Biochemist: This site on archaeal Rrp42, an exosome complex component, mixes an exposed strand edge, greasy side chains and charged helices. How does a minibinder satisfy all three?

Target: MDILDEIKKDYVIDLMKKEKRPDDRGFLDYRPCTVEKGIFDSAEGSARVKLGKTQVVVGVKIDVGMPFKDRPEEGVLSTTAELLPLASPTFEPGPPDESAIELARIVDRGIRSSNALDLNSLFIEKDKVLMVFVDIYVLDHDGNLIDASALAAMAALLSARLPKYEDGHLIRTERNDNLKVTQKVVTCTFSKIDSHIVLDPGLDEEKAMSARLTLATTPEHVCAMQKGGSGAFTRDELMSLIDISFEKGNELRKLLD

Starting binder: MSPWRLESIEAEERRDDDDGWIVVIIRLRGPNGRRTFVLEVRADDPDKDLLVDIVLELAQRAR

This is the structural model for those sequences.
Amino acid sequence: MDILDEIKKDYVIDLMKKEKRPDDRGFLDYRPCTVEKGIFDSAEGSARVKLGKTQVVVGVKIDVGMPFKDRPEEGVLSTTAELLPLASPTFEPGPPDESAIELARIVDRGIRSSNALDLNSLFIEKDKVLMVFVDIYVLDHDGNLIDASALAAMAALLSARLPKYEDGHLIRTERNDNLKVTQKVVTCTFSKIDSHIVLDPGLDEEKAMSARLTLATTPEHVCAMQKGGSGAFTRDELMSLIDISFEKGNELRKLLD
Amino acid sequence: MSPWRLESIEAEERRDDDDGWIVVIIRLRGPNGRRTFVLEVRADDPDKDLLVDIVLELAQRAR
């Protein structure tokens, strides 16, 4: 454990005892957030999200491939994440570590459980389905990769155009149709720090938190919930965070327009 | 009186490293189709039972 990280943790906790955040935000405020779609010509869909200093890029590629044998009539959604070495001094090149795998799983879960993609509609014929690859690249890590990545993934999917399918192959120079995306799912991530709860934790707040709750919502429904950390929430806290996640999720969804 | 009816509840174990995760999948049927709600929590999480209770309550209340 880095001694500097322990000093920063104590500082964040001392601020929280005074009901303050390191960047002077309200407890339930997102950092400034921007979404830019269609940033790569070579990808069927793409997006960049900046959330404070956190920056994430997502590419969506569409290909034809074999379905999974246990789901022979469904398309394939594959979500991956890469924490680039430039994003943090602690990131190293190589195979995905557990942090990247967990990030991709959380984002993938929201997309699946919201029914944003109808996998049955991606069936082409026996042994040929559309494959949708959602590739997450973290360019700058200053906390809350989950919400930034989920927002970028949804933006990239909404921008995605389908290559024309002809004679068993994709014609990538002809992109006439949109990928059908029927739900706008986003995540809201909360951290508990010294008995207080904040939305959109920065990196130093993530190092100081005892618990994290991530809620995936569409405008009408909660689609997924994932908890991390060893700390606990009360029932009243959890019910309140669910209500807040709809309001703040709608705030994020406006950025997808 | 929720327009959504509980169709199924499934629980799976997911193993990352040495930690066990519980994945609870709740499927609902309503007048306009089906919904899925997924909870992921560590098997030894202090809030595991509370979170399951809340998710079941949300399913009954159409949230």

Structural biologist: Every structure and binding effect here is computed, not measured. The binder pairs its third strand with the target's edge and lays its helix alongside. Residues numbered up to 63 are the binder's, higher ones the target's. Each mutant is built on and compared with the parent, the best design so far.

Biochemist: Arg35 hydrogen-bonds to His221; Ile54 touches Arg235, Leu238 and Met239. True or false: R35F+I54Y would boost affinity.

Structural biologist: False; predicted affinity falls sharply. Phe35 cannot make that bond. Tyr54 reaches Met225 and Ile242, but neighbouring Val55 and Leu58 lose their packing, suggesting crowding.

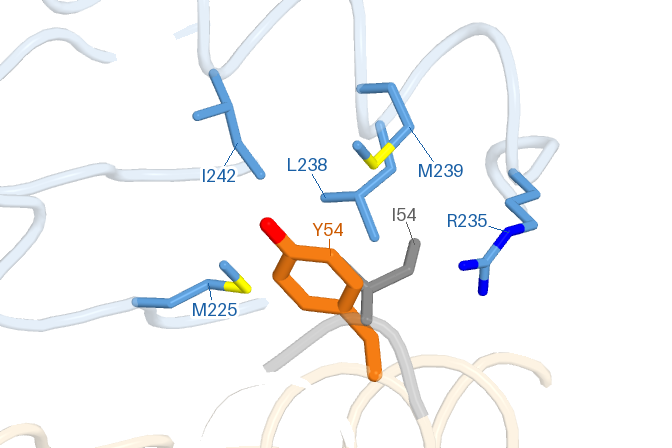
I54Y near Met225 and Ile242, with old side chains gray, new ones orange and target residues blue. Only one of the repeated predictions is pictured each time, with dashes for its possible hydrogen bonds; the description keeps to bonds found in a majority of the models.

Biochemist: Asp16 pairs with Arg105, Val23 grazes Arg109, Leu39 touches Met225, and Ile54 meets Leu238 and Met239. Does D16Y+V23I+L39F+I54N hold on as well?

Structural biologist: Yes, about as well in the prediction. Tyr16, Ile23 and Phe39 keep their partners, while Asn54 retains only Arg235. A new Glu40–Arg105 salt bridge may compensate.

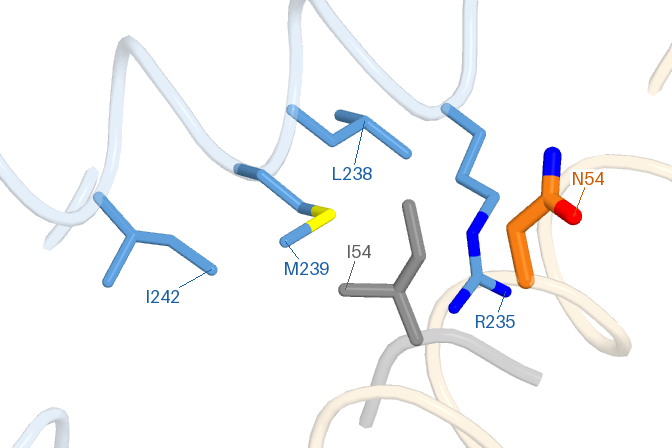
I54N beside Arg235, Leu238 and Met239.

Biochemist: Arg14 touches Arg105, Arg35 His221 and Leu39 Met225; Glu57 pairs with Arg235. Is complex formation favoured by R14E+R35N+L39S+E57L?

Structural biologist: Strongly disfavoured, computationally. No reliable pose emerges, so contacts cannot identify the cause.

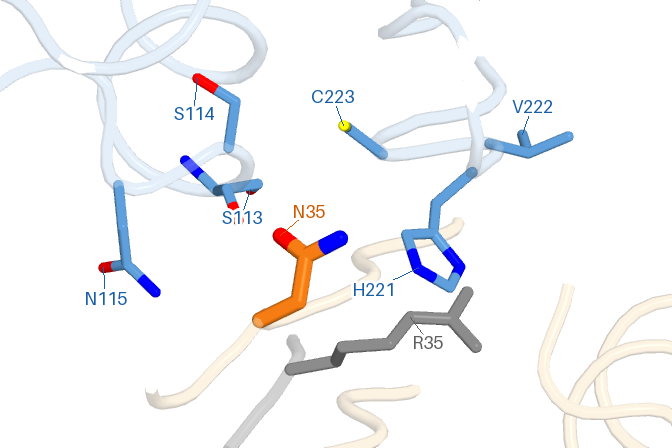
R35N near His221 and Val222.

Biochemist: Phe37 covers the target strand, Asp45 pairs with Lys227, Pro46 touches Ser230, and Leu51 meets Leu238. Does F37K+D45H+P46E+L51A impair binding?

Structural biologist: Yes, predicted binding suffers badly, and the placement is uncertain. Stripping hydrophobic cover and a salt bridge together may be too much.

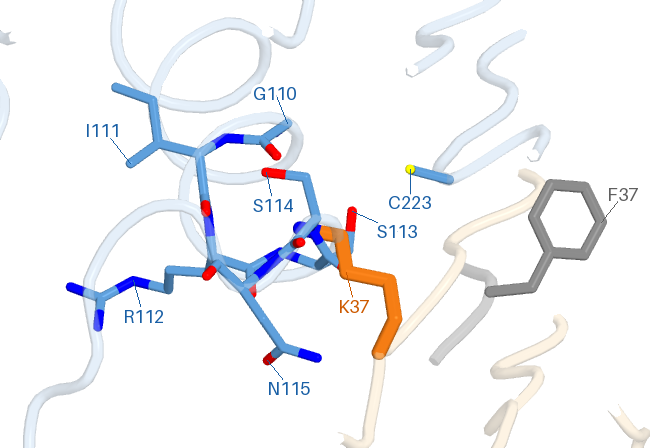
F37K overlaid on the parent's pose, near Ser113 and Cys223.

Biochemist: Asp17 sits against Glu98, and Ile54 against Arg235, Leu238 and Met239. Does D17I+I54V leave binding intact?

Structural biologist: Yes, and predicted binding improves, making this the parent. Ile17 meets Ile101, Val54 keeps Leu238 and Met239, and Arg14–Glu102 and Asp53–Arg235 salt bridges appear. Relieving acid–acid repulsion may help, though neither edit is isolated.

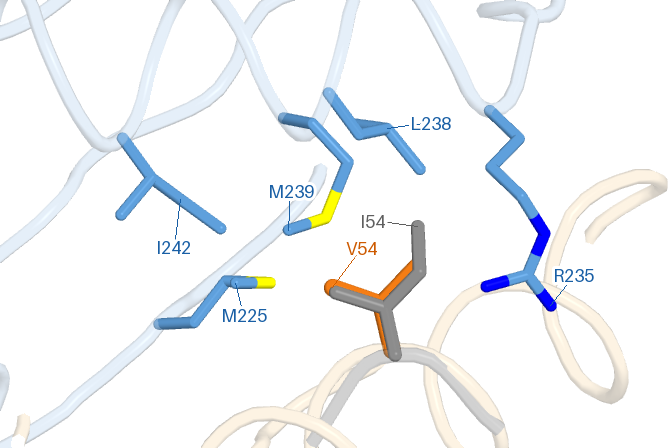
I54V beside Leu238 and Met239.

Biochemist: Leu50 touches Thr234, Arg235 and Leu238; Arg63 bonds to Val222's backbone and pairs with Asp243. True or false: L50Y+R63K would boost affinity.

Structural biologist: False; computed affinity drops steeply. Tyr50 keeps its neighbours, but Lys63 retains only Phe246, and the Asp47–Lys227 bridge goes. Lysine may substitute poorly for arginine's broad guanidinium group.

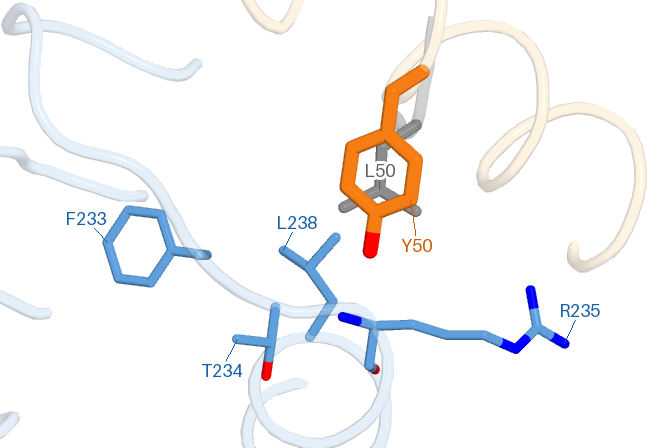
L50Y among Thr234, Arg235 and Leu238.

Biochemist: Ile17 touches Ile101, Arg34 grazes Asn115, Leu51 meets Lys227 and Leu238, and Glu57 pairs with Arg235. Does I17S+R34K+L51G+E57Q hold on as well?

Structural biologist: No, far less well in the model. Lys34 still grazes Asn115 and Gln57 hydrogen-bonds to Arg235, but Ser17 and Gly51 disengage. Glycine probably leaves a cavity and loosens the helix.

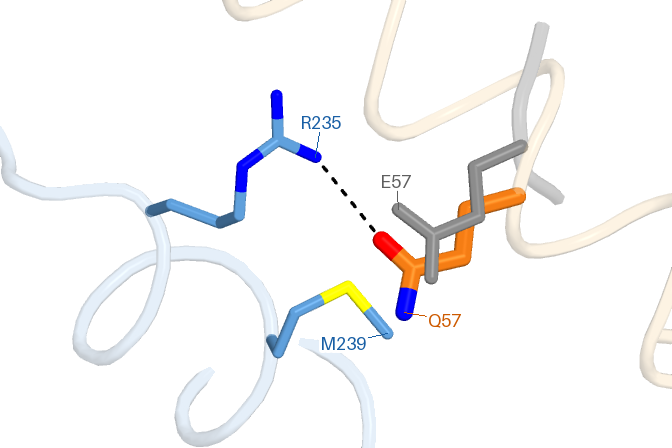
E57Q beside Arg235 and Met239.

Biochemist: Arg35 hydrogen-bonds to His221 and Val222; Glu40 pairs with Arg109. Is complex formation favoured by R35L+E40H?

Structural biologist: Disfavoured, the prediction says. Leu35 merely touches His221, and His40 keeps the backbone pairing without the salt bridge. Either polar loss could matter.

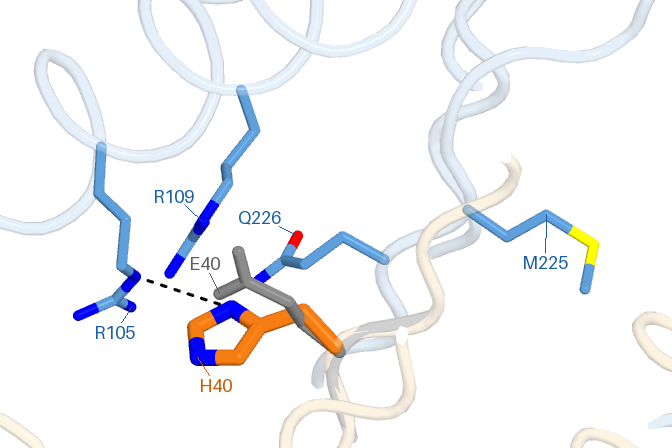
E40H near Arg105, Arg109 and Gln226.

Biochemist: Arg14 pairs with Glu102 but sits near Arg105; Phe37 covers Val222, Ala224 and Met225. Does R14Y+F37V impair binding?

Structural biologist: No; modelled binding is about level. Tyr14 lies against Arg105 and hydrogen-bonds to Arg109, perhaps offsetting Val37's scant contact and Arg63's lost bonds.

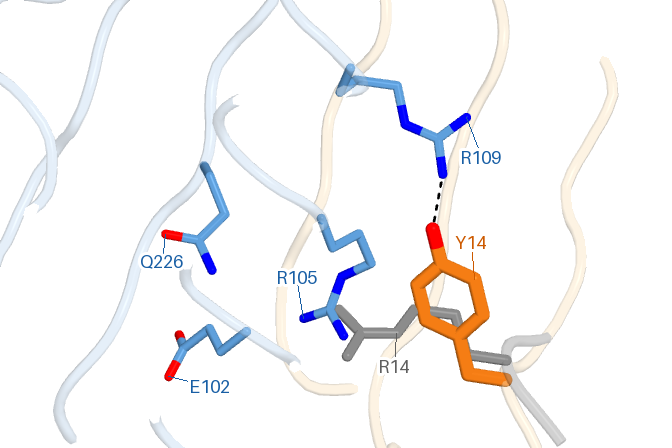
R14Y among Glu102, Arg105 and Arg109.

Biochemist: Arg14 again lies between Glu102 and Arg105, with Leu50 against Thr234, Arg235 and Leu238. Does R14L+L50H leave binding intact?

Structural biologist: Yes, essentially untouched in the prediction. Leu14 touches Arg105 without repulsion. His50 gives up Leu238 but hydrogen-bonds to the backbone of Phe233 and Arg235, plausibly an even trade.

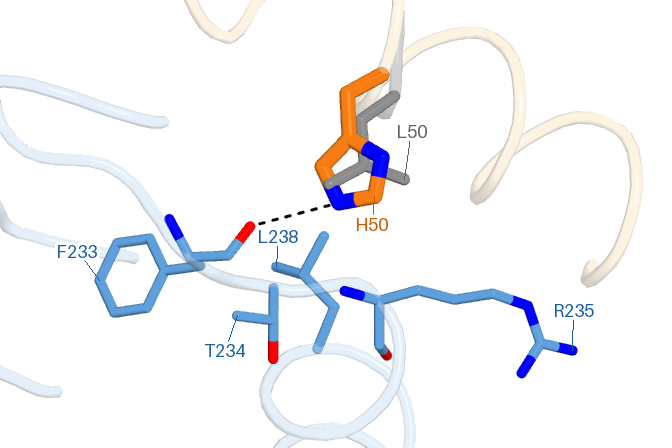
L50H beside Phe233, Thr234 and Arg235.

Biochemist: Asp16 pairs with Arg105, Asp47 with Lys227 and Arg63 with Asp243; Pro46 touches Ser230. True or false: D16Y+P46V+D47I+R63E would boost affinity.

Structural biologist: False; predicted affinity plunges, with no dependable pose. Tyr16 is tolerated in an earlier mutant, so I suspect the others, especially an acid placed near Asp243.

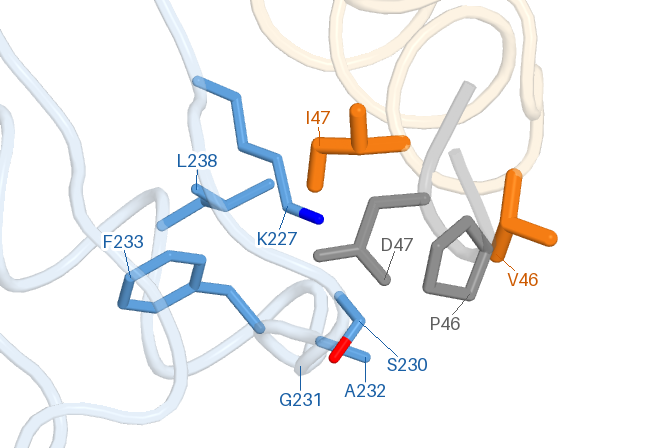
D47I and P46V near Lys227, Ser230 and Ala232.

Biochemist: Ile17 touches Ile101, and Arg34 grazes Asn115. Does I17E+R34Q hold on as well?

Structural biologist: Yes, about as well, computationally. Glu17 shifts to Arg105 and Gln34 stays peripheral, suggesting that the Ile101 contact is dispensable.

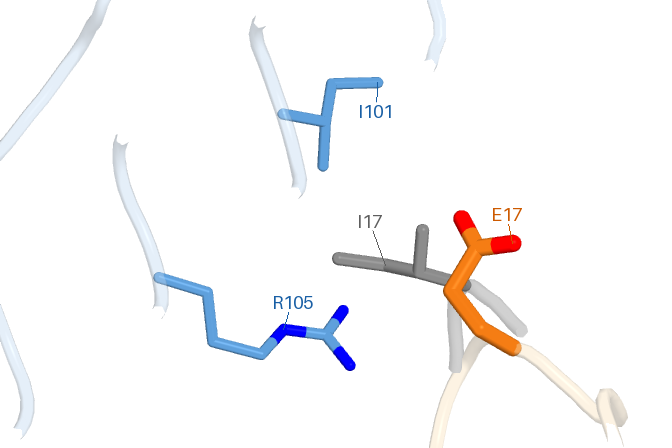
I17E near Ile101 and Arg105.

Biochemist: Phe37 covers the target strand, Leu50 and Leu51 share Leu238, and Ala62 grazes Glu220. Is complex formation favoured by F37L+L50M+L51M+A62G?

Structural biologist: Favoured in the prediction, so this becomes the parent. Leu37 touches Val222 and Cys223, Met50 keeps Arg235 and Leu238, Met51 reaches Met225, and Gly62's backbone bonds to His221. Flexibility may improve the fit, but the credit cannot be divided.

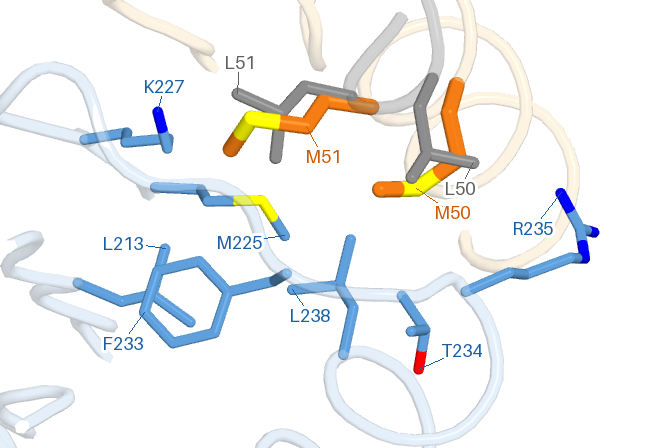
L50M and L51M near Met225, Lys227 and Leu238.

Biochemist: Ile22 has no lasting target contact, and Val41 skims Lys227. Does I22R+V41I impair binding?

Structural biologist: Yes, predicted binding is impaired. Arg22 stays clear of the target; Ile41 meets Lys227 as Trp21 loses it, and Leu37 leaves Cys223. These shifts offer no clear explanation.

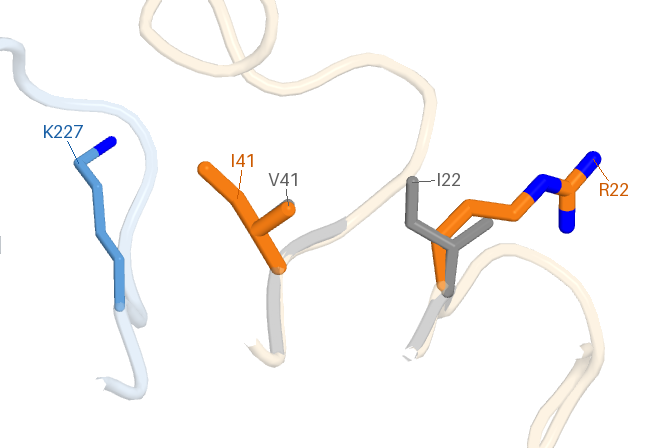
V41I and I22R, shown with Lys227.

Biochemist: Arg35 bonds to Val222, Leu39 touches Met225, Glu40 pairs with Arg105 and Arg109, and Asp53 grazes Arg235. Does R35Q+L39I+E40T+D53Q leave binding intact?

Structural biologist: No, modelled binding weakens. Gln35 loses its bond, Ile39 only skims Met225, and Gln53 disengages. Thr40 preserves strand pairing, which apparently is not enough without these side-chain contacts.

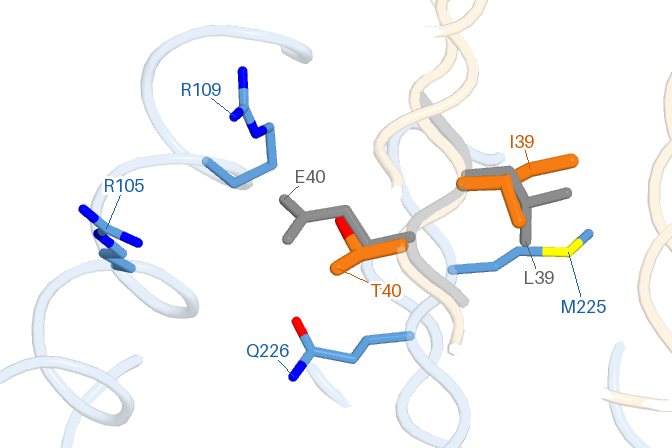
E40T and L39I near Arg105, Arg109 and Met225.

Biochemist: Arg14 pairs with Glu102, Ile17 touches Glu98 and Ile101, Leu37 meets Val222 and Cys223, and Asp47 pairs with Lys227. True or false: R14Y+I17L+L37Y+D47H would boost affinity.

Structural biologist: False; computed affinity stays about level. Leu17 keeps Glu98, Tyr37 reaches His221, and His47 retains only Ala232. Tyr14's hydrogen bonds to Arg105 and Arg109, plus an Arg35–Glu220 bridge, may balance the losses.

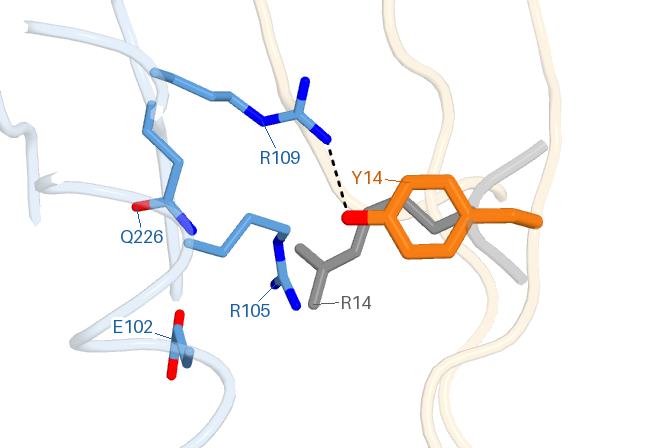
R14Y beside Arg105 and Arg109.

Biochemist: Val38 touches Arg109, Asp45 pairs with Lys227, Val54 meets Leu238 and Met239, and Leu58 contacts Val222 and Ile242. Does V38Q+D45S+V54Y+L58K hold on as well?

Structural biologist: No, less well in the prediction. Gln38 hydrogen-bonds to Arg109 and Ser113, and Ser45 to Lys227. However, Tyr54 again reaches Ile242 while Lys58 disengages, suggesting that bulk and charge suit this greasy patch poorly.

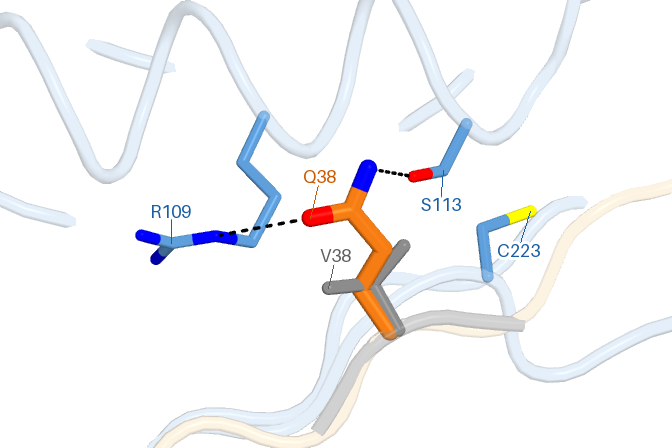
V38Q beside Arg109, Ser113 and Cys223.

Biochemist: Arg14 pairs with Glu102 and Glu57 with Arg235; Ile17 touches Glu98 and Ile101, and Met50 meets Arg235 and Leu238. Is complex formation favoured by R14G+I17F+M50I+E57K?

Structural biologist: Disfavoured, by the model. Gly14 disengages, Phe17 keeps Ile101, and Ile50 loses Leu238. Lys57 faces Arg235, probably turning attraction into repulsion.

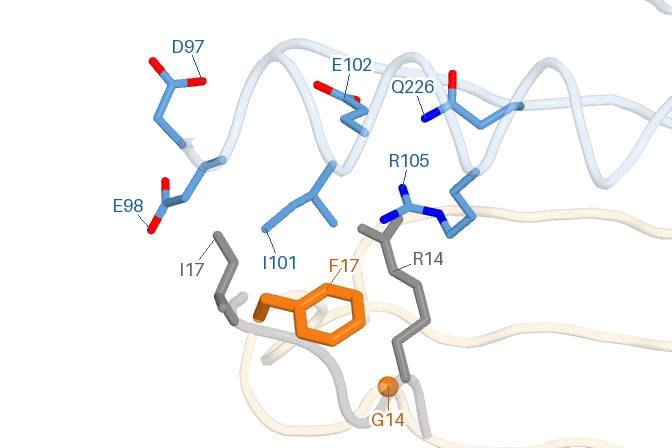
I17F and R14G near Ile101, Glu102 and Arg105.

Biochemist: Which design is best overall, and what does this target want?

Structural biologist: The best predicted binder carries D17I+I54V and F37L+L50M+L51M+A62G, and its interface is modelled with confidence.

Final binder: MSPWRLESIEAEERRDIDDGWIVVIIRLRGPNGRRTLVLEVRADDPDKDMMVDVVLELAQRGR

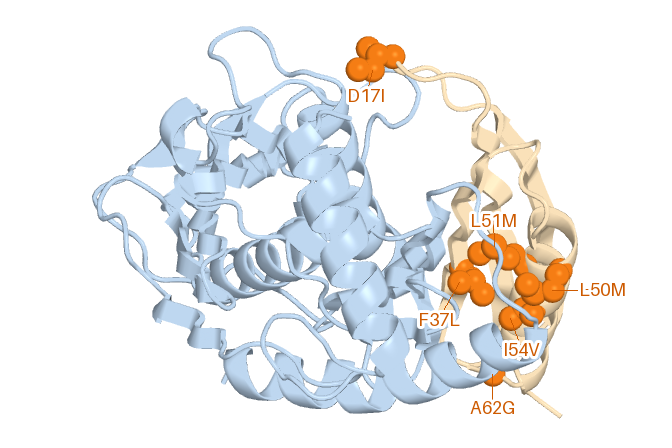
The final complex, with the target pale blue, the binder pale orange and changed side chains as orange spheres.

Structural biologist: The predictions favour backbone pairing from Val38 and Glu40 to Cys223, Met225 and Lys227. Beside it, they favour hydrophobic side chains at binder positions 37, 39, 51, 54 and 58, covering Val222, Met225, Leu238, Met239 and Ile242.

Around that core, they favour acids at 40, 45 and 57, facing Arg105, Arg109, Lys227 and Arg235, and arginines at 35 and 63, near His221 and Asp243. Positions 14, 17 and 34 are more forgiving.

They argue against tiny residues at 51, tyrosine at 54, lysine at 37 or 58, and charge reversal at 57 or 63. Since every mutant combines edits, each of these preferences is an inference.